# Designing a Minibinder Against a Cro/C1-Type Helix-Turn-Helix Protein

An arginine projected from the middle of the binding site, its positive charge beside a strip of uncharged side chains. It belonged to the target, an HTH cro/C1-type domain-containing protein, whose partner here was a helical minibinder of 82 residues. All structures and binding effects below came from computation, not measurement.

Target sequence: MGQGTLLFRASLGAVLRAERMRQSMTLRDLSARARVSLGYISEIERGQKEASSELLAALCEALDLPLSSVLRDVSDHVETQELALLPVPGLVERDLRAGDGDVVASAA

Starting binder: PSKEEAEEFLRSLVSAGGMSEEVADELKGSSNEKLESYAETAERLVAELKAKGSTDEAEKKYLSGLIDFVDAAHMILAARAQ

Predicted starting complex, target first:
Amino acid sequence: MGQGTLLFRASLGAVLRAERMRQSMTLRDLSARARVSLGYISEIERGQKEASSELLAALCEALDLPLSSVLRDVSDHVETQELALLPVPGLVERDLRAGDGDVVASAA
Amino acid sequence: PSKEEAEEFLRSLVSAGGMSEEVADELKGSSNEKLESYAETAERLVAELKAKGSTDEAEKKYLSGLIDFVDAAHMILAARAQ
Repeated sequence: MGQGTLLFRASLGAVLRAERMRQSMTLRDLSARARVSLGYISEIERGQKEASSELLAALCEALDLPLSSVLRDVSDHVETQELALLPVPGLVERDLRAGDGDVVASAA
Repeated sequence: PSKEEAEEFLRSLVSAGGMSEEVADELKGSSNEKLESYAETAERLVAELKAKGSTDEAEKKYLSGLIDFVDAAHMILAARAQ
């Protein structure tokens, strides 16, 4: 199984859970709105199942979120996980702190 | 959801620090009437906190914990109804 596939499923699940929690929704609430079973949503949020494009669209609609916003959050989450594999950034971070306090020195 | 799926859900919450093992065990061992009562109480608290509009990080964490608790109770009830 590819590492990118697992990372994507985990990141999508985490983002969807975070959005649901931000809205103070239970799984039952989301299940009712999306017309998708409680267990299936739970599996998606835990990264145990892939969300089909149809299912993802239904979940985004139920959460009242544009698909683009969700994909952006997934991209950010994936990036954070990829960066966690790199060498400890403490040396780089100390250099950045010694620079401009107001300006975030980023690779973006 | 199956009974196995509900148990996996609770295990996931415990592993992530969203629920203690003791609470998960209590829910798994509770009657349907007890679970419904627990969920009803927690749902009322969720509604109250949502209406207040949480901006405090501690309150947001508490609210998340309440939602996880409701979700766990509902997963168990749904699995038992299958």

That arginine was R20. The site also included arginines R17, R28 and R46, a loop from S24 to T26, and a helical surface running from L38 to E43. The binder met it mainly through helices 1 and 4. Each design was made from, and compared with, the best one so far, called the parent. All substitutions were in the binder.

## Contacts around the site

The first design carried F9->L/M75->Q, and the short version was a prediction of worse binding. In the parent, F9 rested against target L27, while M75 covered target L38, G39 and S42. The variant could not be placed reliably on the target. A smaller side chain at 9 and a polar amide at 75 may each have reduced nonpolar contact, but their effects could not be separated.

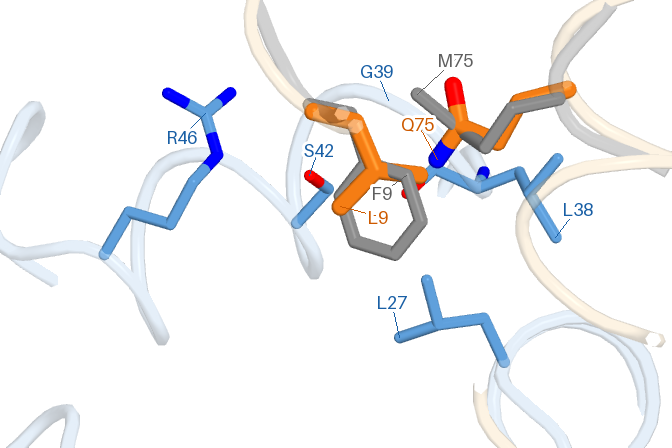
F9->L/M75->Q overlaid on the parent's pose near target L27, L38, G39 and S42, with old side chains gray, new ones orange and target residues blue. These views use one predicted model apiece and draw its polar contacts as dashes; the text counts only contacts that most of the models share.

The binder with K50->Y was expected to bind far less avidly than the parent. K50, on helix 3, had donated a hydrogen bond to the backbone of target Q23 and leaned on S24. No dependable binding arrangement emerged with tyrosine, whose rigid ring probably could not copy the reach of a flexible lysine.

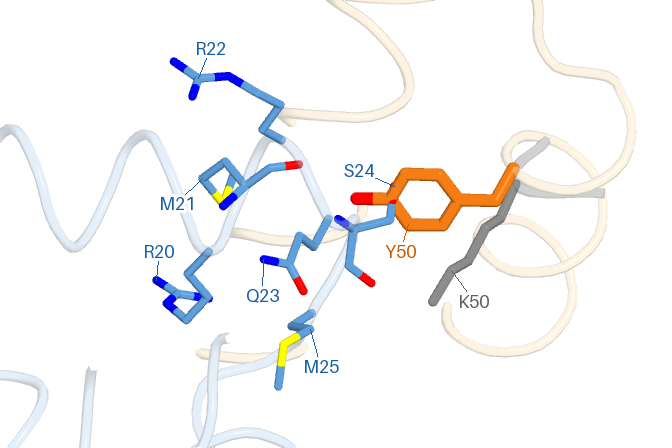
K50->Y overlaid on the parent's pose beside target Q23 and S24.

E5->K/S64->A was flagged as probably much looser than the parent. Binder E5 had lain against target E43, a pairing of like charges, while S64 only grazed target M21. Lysine might seem a natural partner for E43, but it would also bring positive charge near target R46. That explanation remained tentative, since the variant's position was uncertain and two residues had changed.

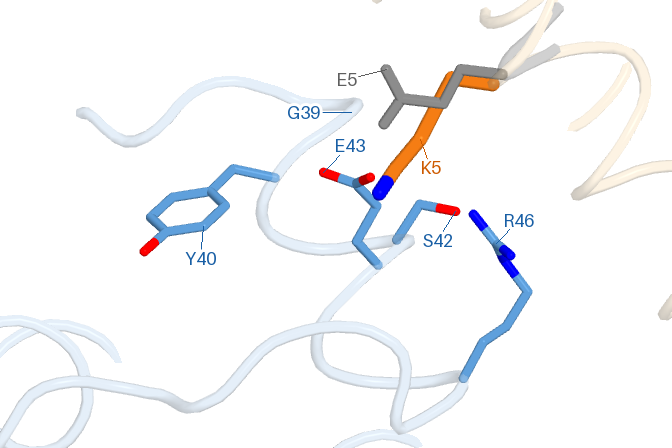
E5->K overlaid on the parent's pose near target E43 and R46.

All told, the D68->Q variant was predicted to bind more weakly. D68, on helix 4, had formed a salt bridge with target R17. Glutamine can form hydrogen bonds but offers no negative charge, which plausibly explained both the decline and the absence of a well-defined complex.

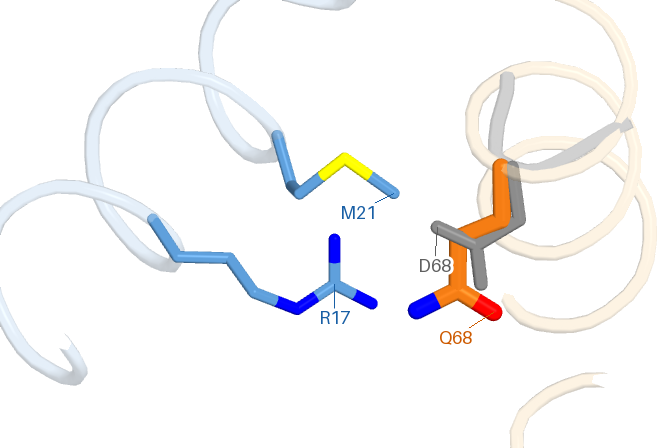
D68->Q overlaid on the parent's pose near target R17 and M21.

## Helix 4 and the neighboring helix 1

Adding S64->G was expected to make binding tighter. Serine and glycine alike merely brushed target M21, so the contacts did not explain the gain. Glycine usually destabilizes a helix, though here removing the side chain may have let helix 4 settle more comfortably. This design became the parent.

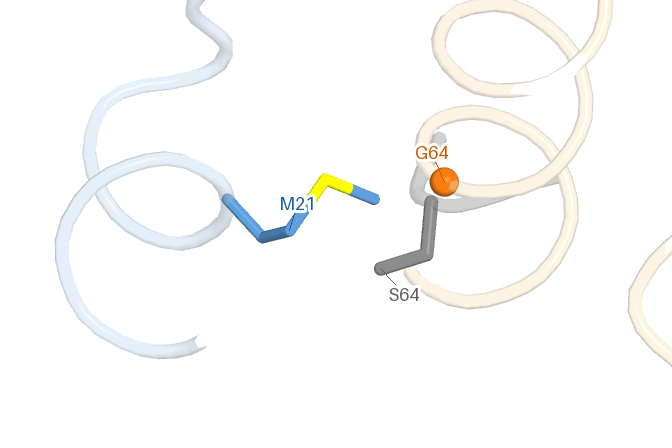
S64->G beside target M21.

For E8->V/I67->L, the prediction in brief was much worse binding. Binder E8 had been just within reach of target R46, and I67 had nestled against target M21, S24 and T26. Valine removed a potentially helpful charge, while leucine moved the branch point of a well-seated side chain. Either could have contributed, and the model offered no trustworthy complex to inspect.

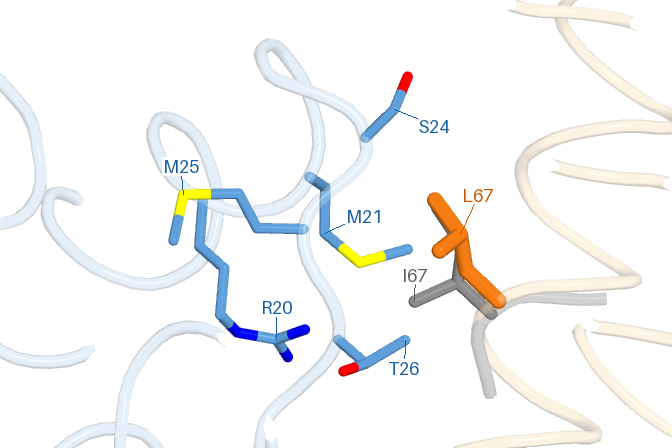
I67->L near target M21, S24 and T26.

The binder with V70->I/H74->Q was expected to hold the target less avidly than the parent. I70 still touched target T26, and Q74 kept the hydrogen bond and packing that histidine had made with target R28. Binder L63 and I67 even gained contacts with target S24 and M25, respectively. The contacts therefore gave no clear reason for the decline.

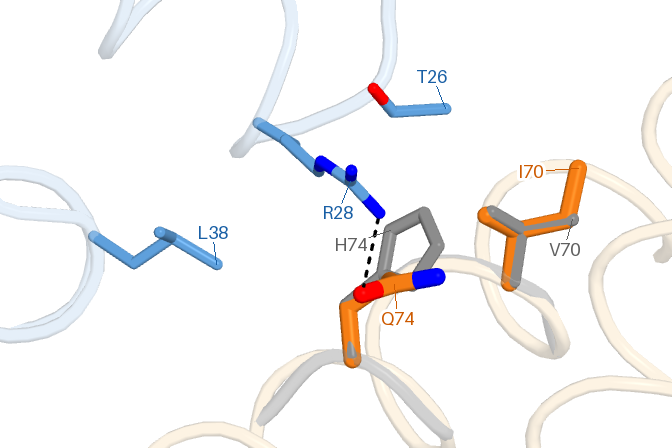
V70->I/H74->Q near target T26 and R28, with the parent overlaid on the new pose.

F9->Y was marked as probably looser than the parent. The phenylalanine on helix 1 had packed against target L27 and S42, and its replacement left the binding arrangement unresolved. Tyrosine adds only a hydroxyl, so the result suggested little room, or no good hydrogen-bond partner, at the tip of the ring.

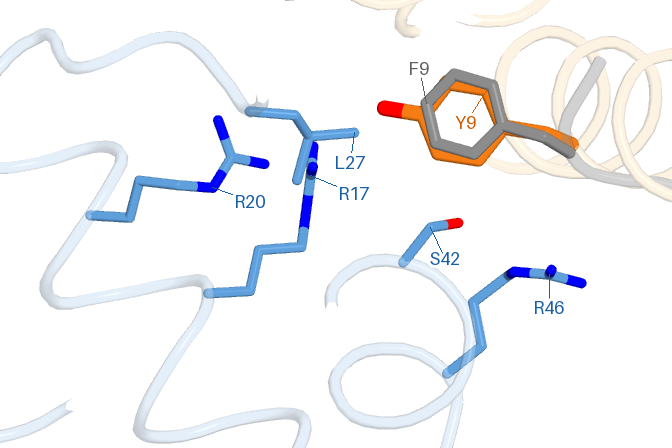
F9->Y near target L27 and S42.

## The arginine-facing surface of helix 4

Overall, the A72->S/H74->E variant was predicted to bind more strongly. Position 72 made no lasting target contact with either side chain, whereas E74 replaced histidine's hydrogen bond to target R28 with a salt bridge. The binder's own E43 also paired with R28, and its K50 and L63 gained a backbone hydrogen bond and a packing contact, respectively, at target S24. Charge pairing was the likeliest explanation, although H74->E was not tested alone. Both substitutions were carried forward.

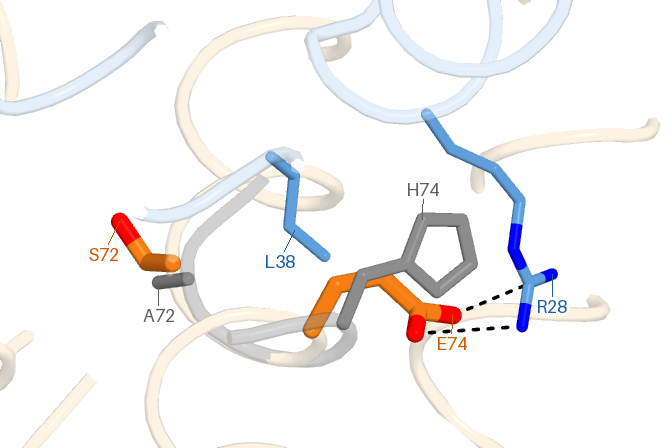
A72->S/H74->E with target R28 and L38.

Introducing I67->W was expected to make binding far weaker. Isoleucine had fitted against target M21, S24 and T26, where the helix gave way to the loop. The much larger indole probably could not fit this space, consistent with the lack of a credible modelled complex.

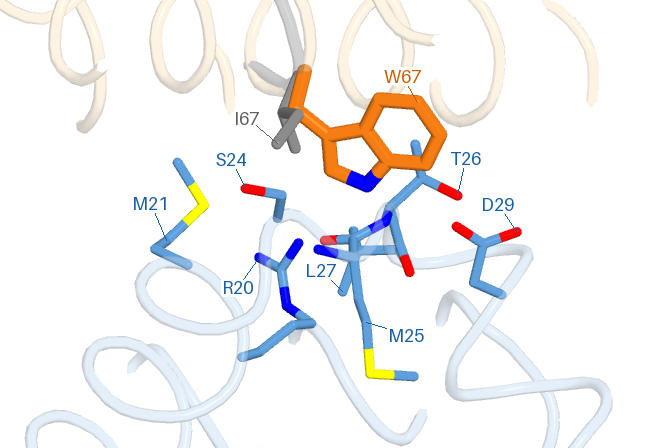
I67->W overlaid on the parent's pose near target M21, S24 and T26.

The short answer for D71->F was that much worse binding was likely. D71 had formed a salt bridge with target R20, accepted a hydrogen bond from the backbone of L27, and packed against T26 and L27. Phenylalanine could supply neither polar interaction and added bulk at the center of the site. No reliable placement was found for this variant.

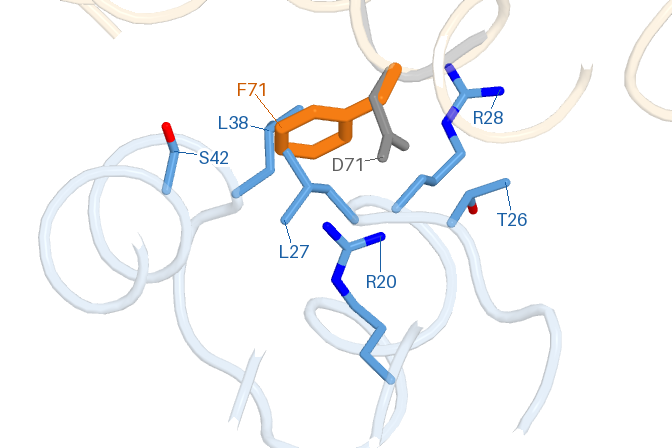
D71->F overlaid on the parent's pose near target R20, T26 and L27.

The binder with D68->N/E74->H was predicted to bind much less avidly than the parent. These substitutions removed the carboxylates that had paired with target R17 and R28, and the complex became uncertain. Asparagine preserved roughly the shape of aspartate, which pointed toward charge as the missing property, but the cost could not be divided between the positions.

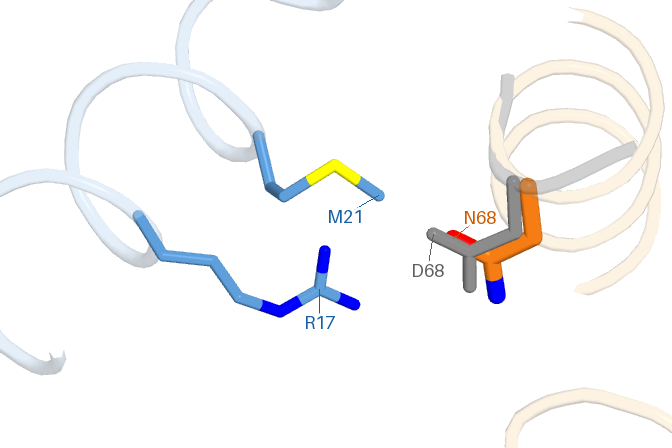
D68->N overlaid on the parent's pose near target R17 and M21.

## The N terminus and the flanking contacts

E5->N was flagged as probably far tighter than the parent. Glutamate had placed a negative charge close to target E43. Asparagine packed against that residue and formed hydrogen bonds with target R46 and the backbone of G39. Binder S12 also came to rest on R46, although the salt bridge from binder E43 to target R28 disappeared. A neutral amide apparently suited this patch of mixed charge, relieving repulsion while still making polar contacts. This design became the parent.

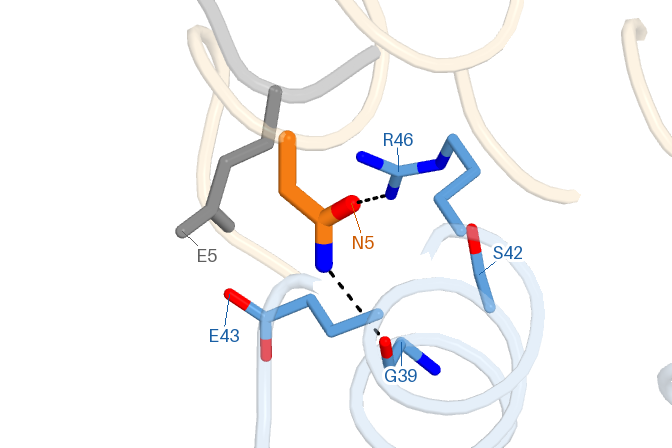
E5->N among target G39, S42, E43 and R46.

On balance, the A78->M variant was predicted to bind more weakly. Alanine, late in helix 4, had scarcely reached target L38, and methionine packed against it. However, binder P1 lost its contact with target G39, and N5 lost both its hydrogen bond to G39 and its packing on target E43. The local gain seemed to come at the expense of the N terminus.

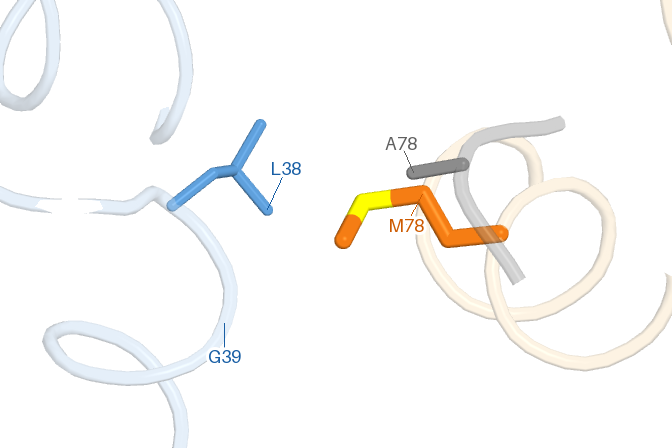
A78->M beside target L38 and G39.

Adding K50->E/D68->Q was expected to weaken binding greatly. The parent's K50 had packed on target S24 and bonded to its backbone, while D68 paired with target R17. The variant adopted a different pose, in which E50 formed hydrogen bonds with target S37 and the backbone of G39, and Q68 had no steady partner. Giving up both original attachments may have allowed the shift.

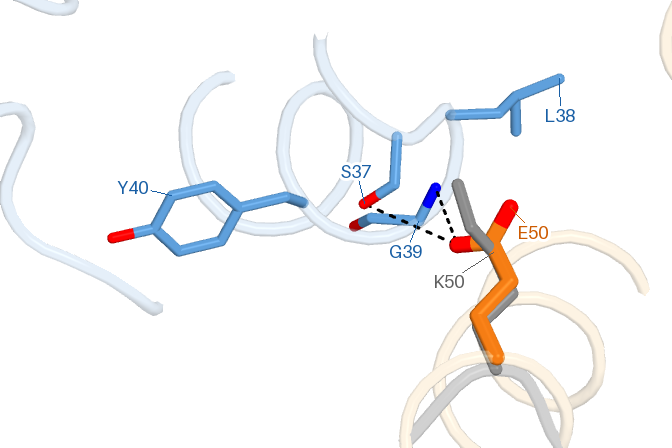
K50->E near target S37 and G39, with the parent overlaid on the new pose.

For V70->I alone, the forecast was worse binding. Isoleucine touched target T26 just as valine had, but the contacts of binder P1 and N5 with target G39 were lost, along with the packing of N5 on target E43. One extra methylene may have nudged the binder enough to disturb helix 1. The result also offered a possible explanation for the earlier V70->I/H74->Q design.

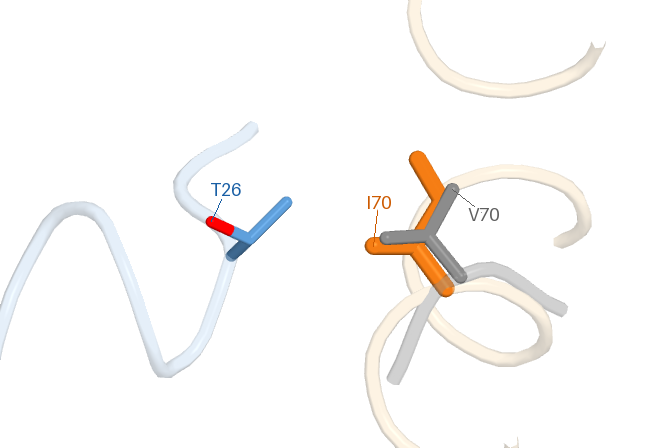
V70->I beside target T26, with the parent overlaid on the new pose.

The binder with I67->L alone was expected to bind less avidly than the parent. Isoleucine had contacted target M21, S24, M25 and T26, whereas leucine reached only M21 and S24. Binder F9 gained a contact with target S42, but the K50 hydrogen bond and L63 packing at target S24 vanished. Since the two side chains are isomers, shape probably mattered more here than hydrophobicity.

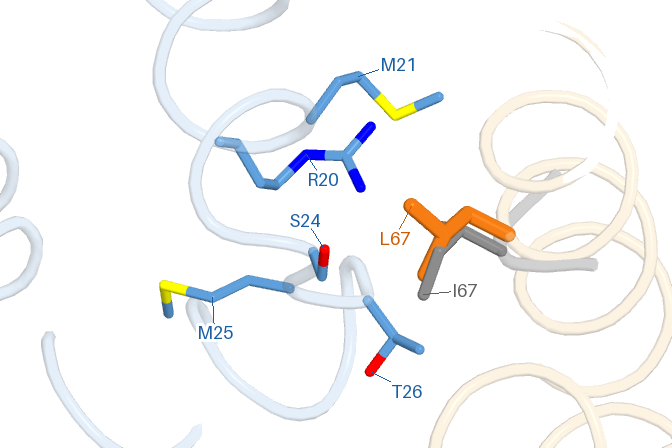
I67->L against target M21, S24, M25 and T26.

L63->E/D68->Q was marked as probably much looser than the parent. E63 exchanged leucine's packing on target S24 for a hydrogen bond, while Q68 only skimmed target R17, the former salt-bridge partner. Binder P1 and N5 again lost their contacts with target G39, and N5 its packing on target E43. The new bond evidently did not compensate, though the contribution of L63->E itself was not isolated.

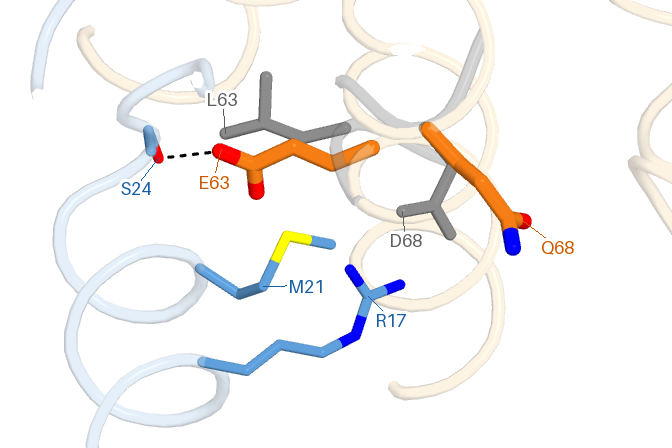
L63->E/D68->Q near target R17, M21 and S24.

## The interface as a whole

The best design carried E5->N/S64->G/A72->S/H74->E. It was predicted to bind far more strongly than the starting binder, and its interface was modelled with confidence.

Final binder: PSKENAEEFLRSLVSAGGMSEEVADELKGSSNEKLESYAETAERLVAELKAKGSTDEAEKKYLGGLIDFVDSAEMILAARAQ

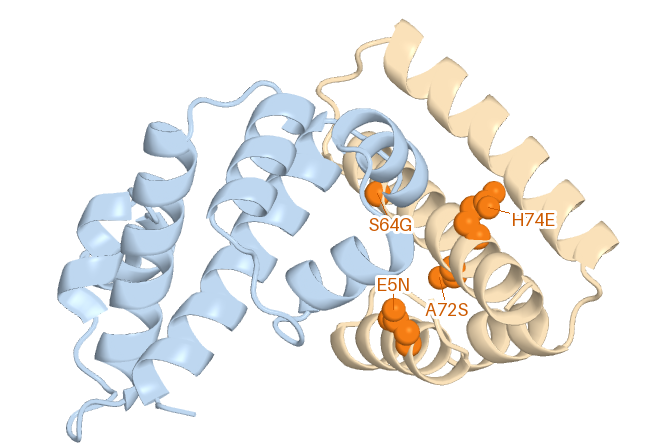
The final complex, with the target pale blue, the binder pale orange and side chains that differ from the start shown as orange spheres.

The predictions favored a row of carboxylates on helix 4, with binder D68, D71 and E74 facing target R17, R20 and R28, respectively. Between them, they favored closely fitted, beta-branched side chains against the target loop: isoleucine at 67 and valine at 70. Binder K50 and L63 held the S24 edge, and glycine was preferred to serine at 64 for reasons that remained unclear.

On the other side, the favored design kept binder F9 on target L27 and M75 across L27, L38, G39 and S42. Position 5 was best served by a small neutral amide between target E43 and R46, with binder E8 and S12 also engaging R46.

The predictions argued against neutralizing the arginine-facing acids, placing like charges together, putting aromatic rings at 50, 67 or 71, and adding a hydroxyl to F9. They also disfavored extra bulk at 70 or 78, where the larger side chains tried were accompanied by lost contacts at the binder's N terminus.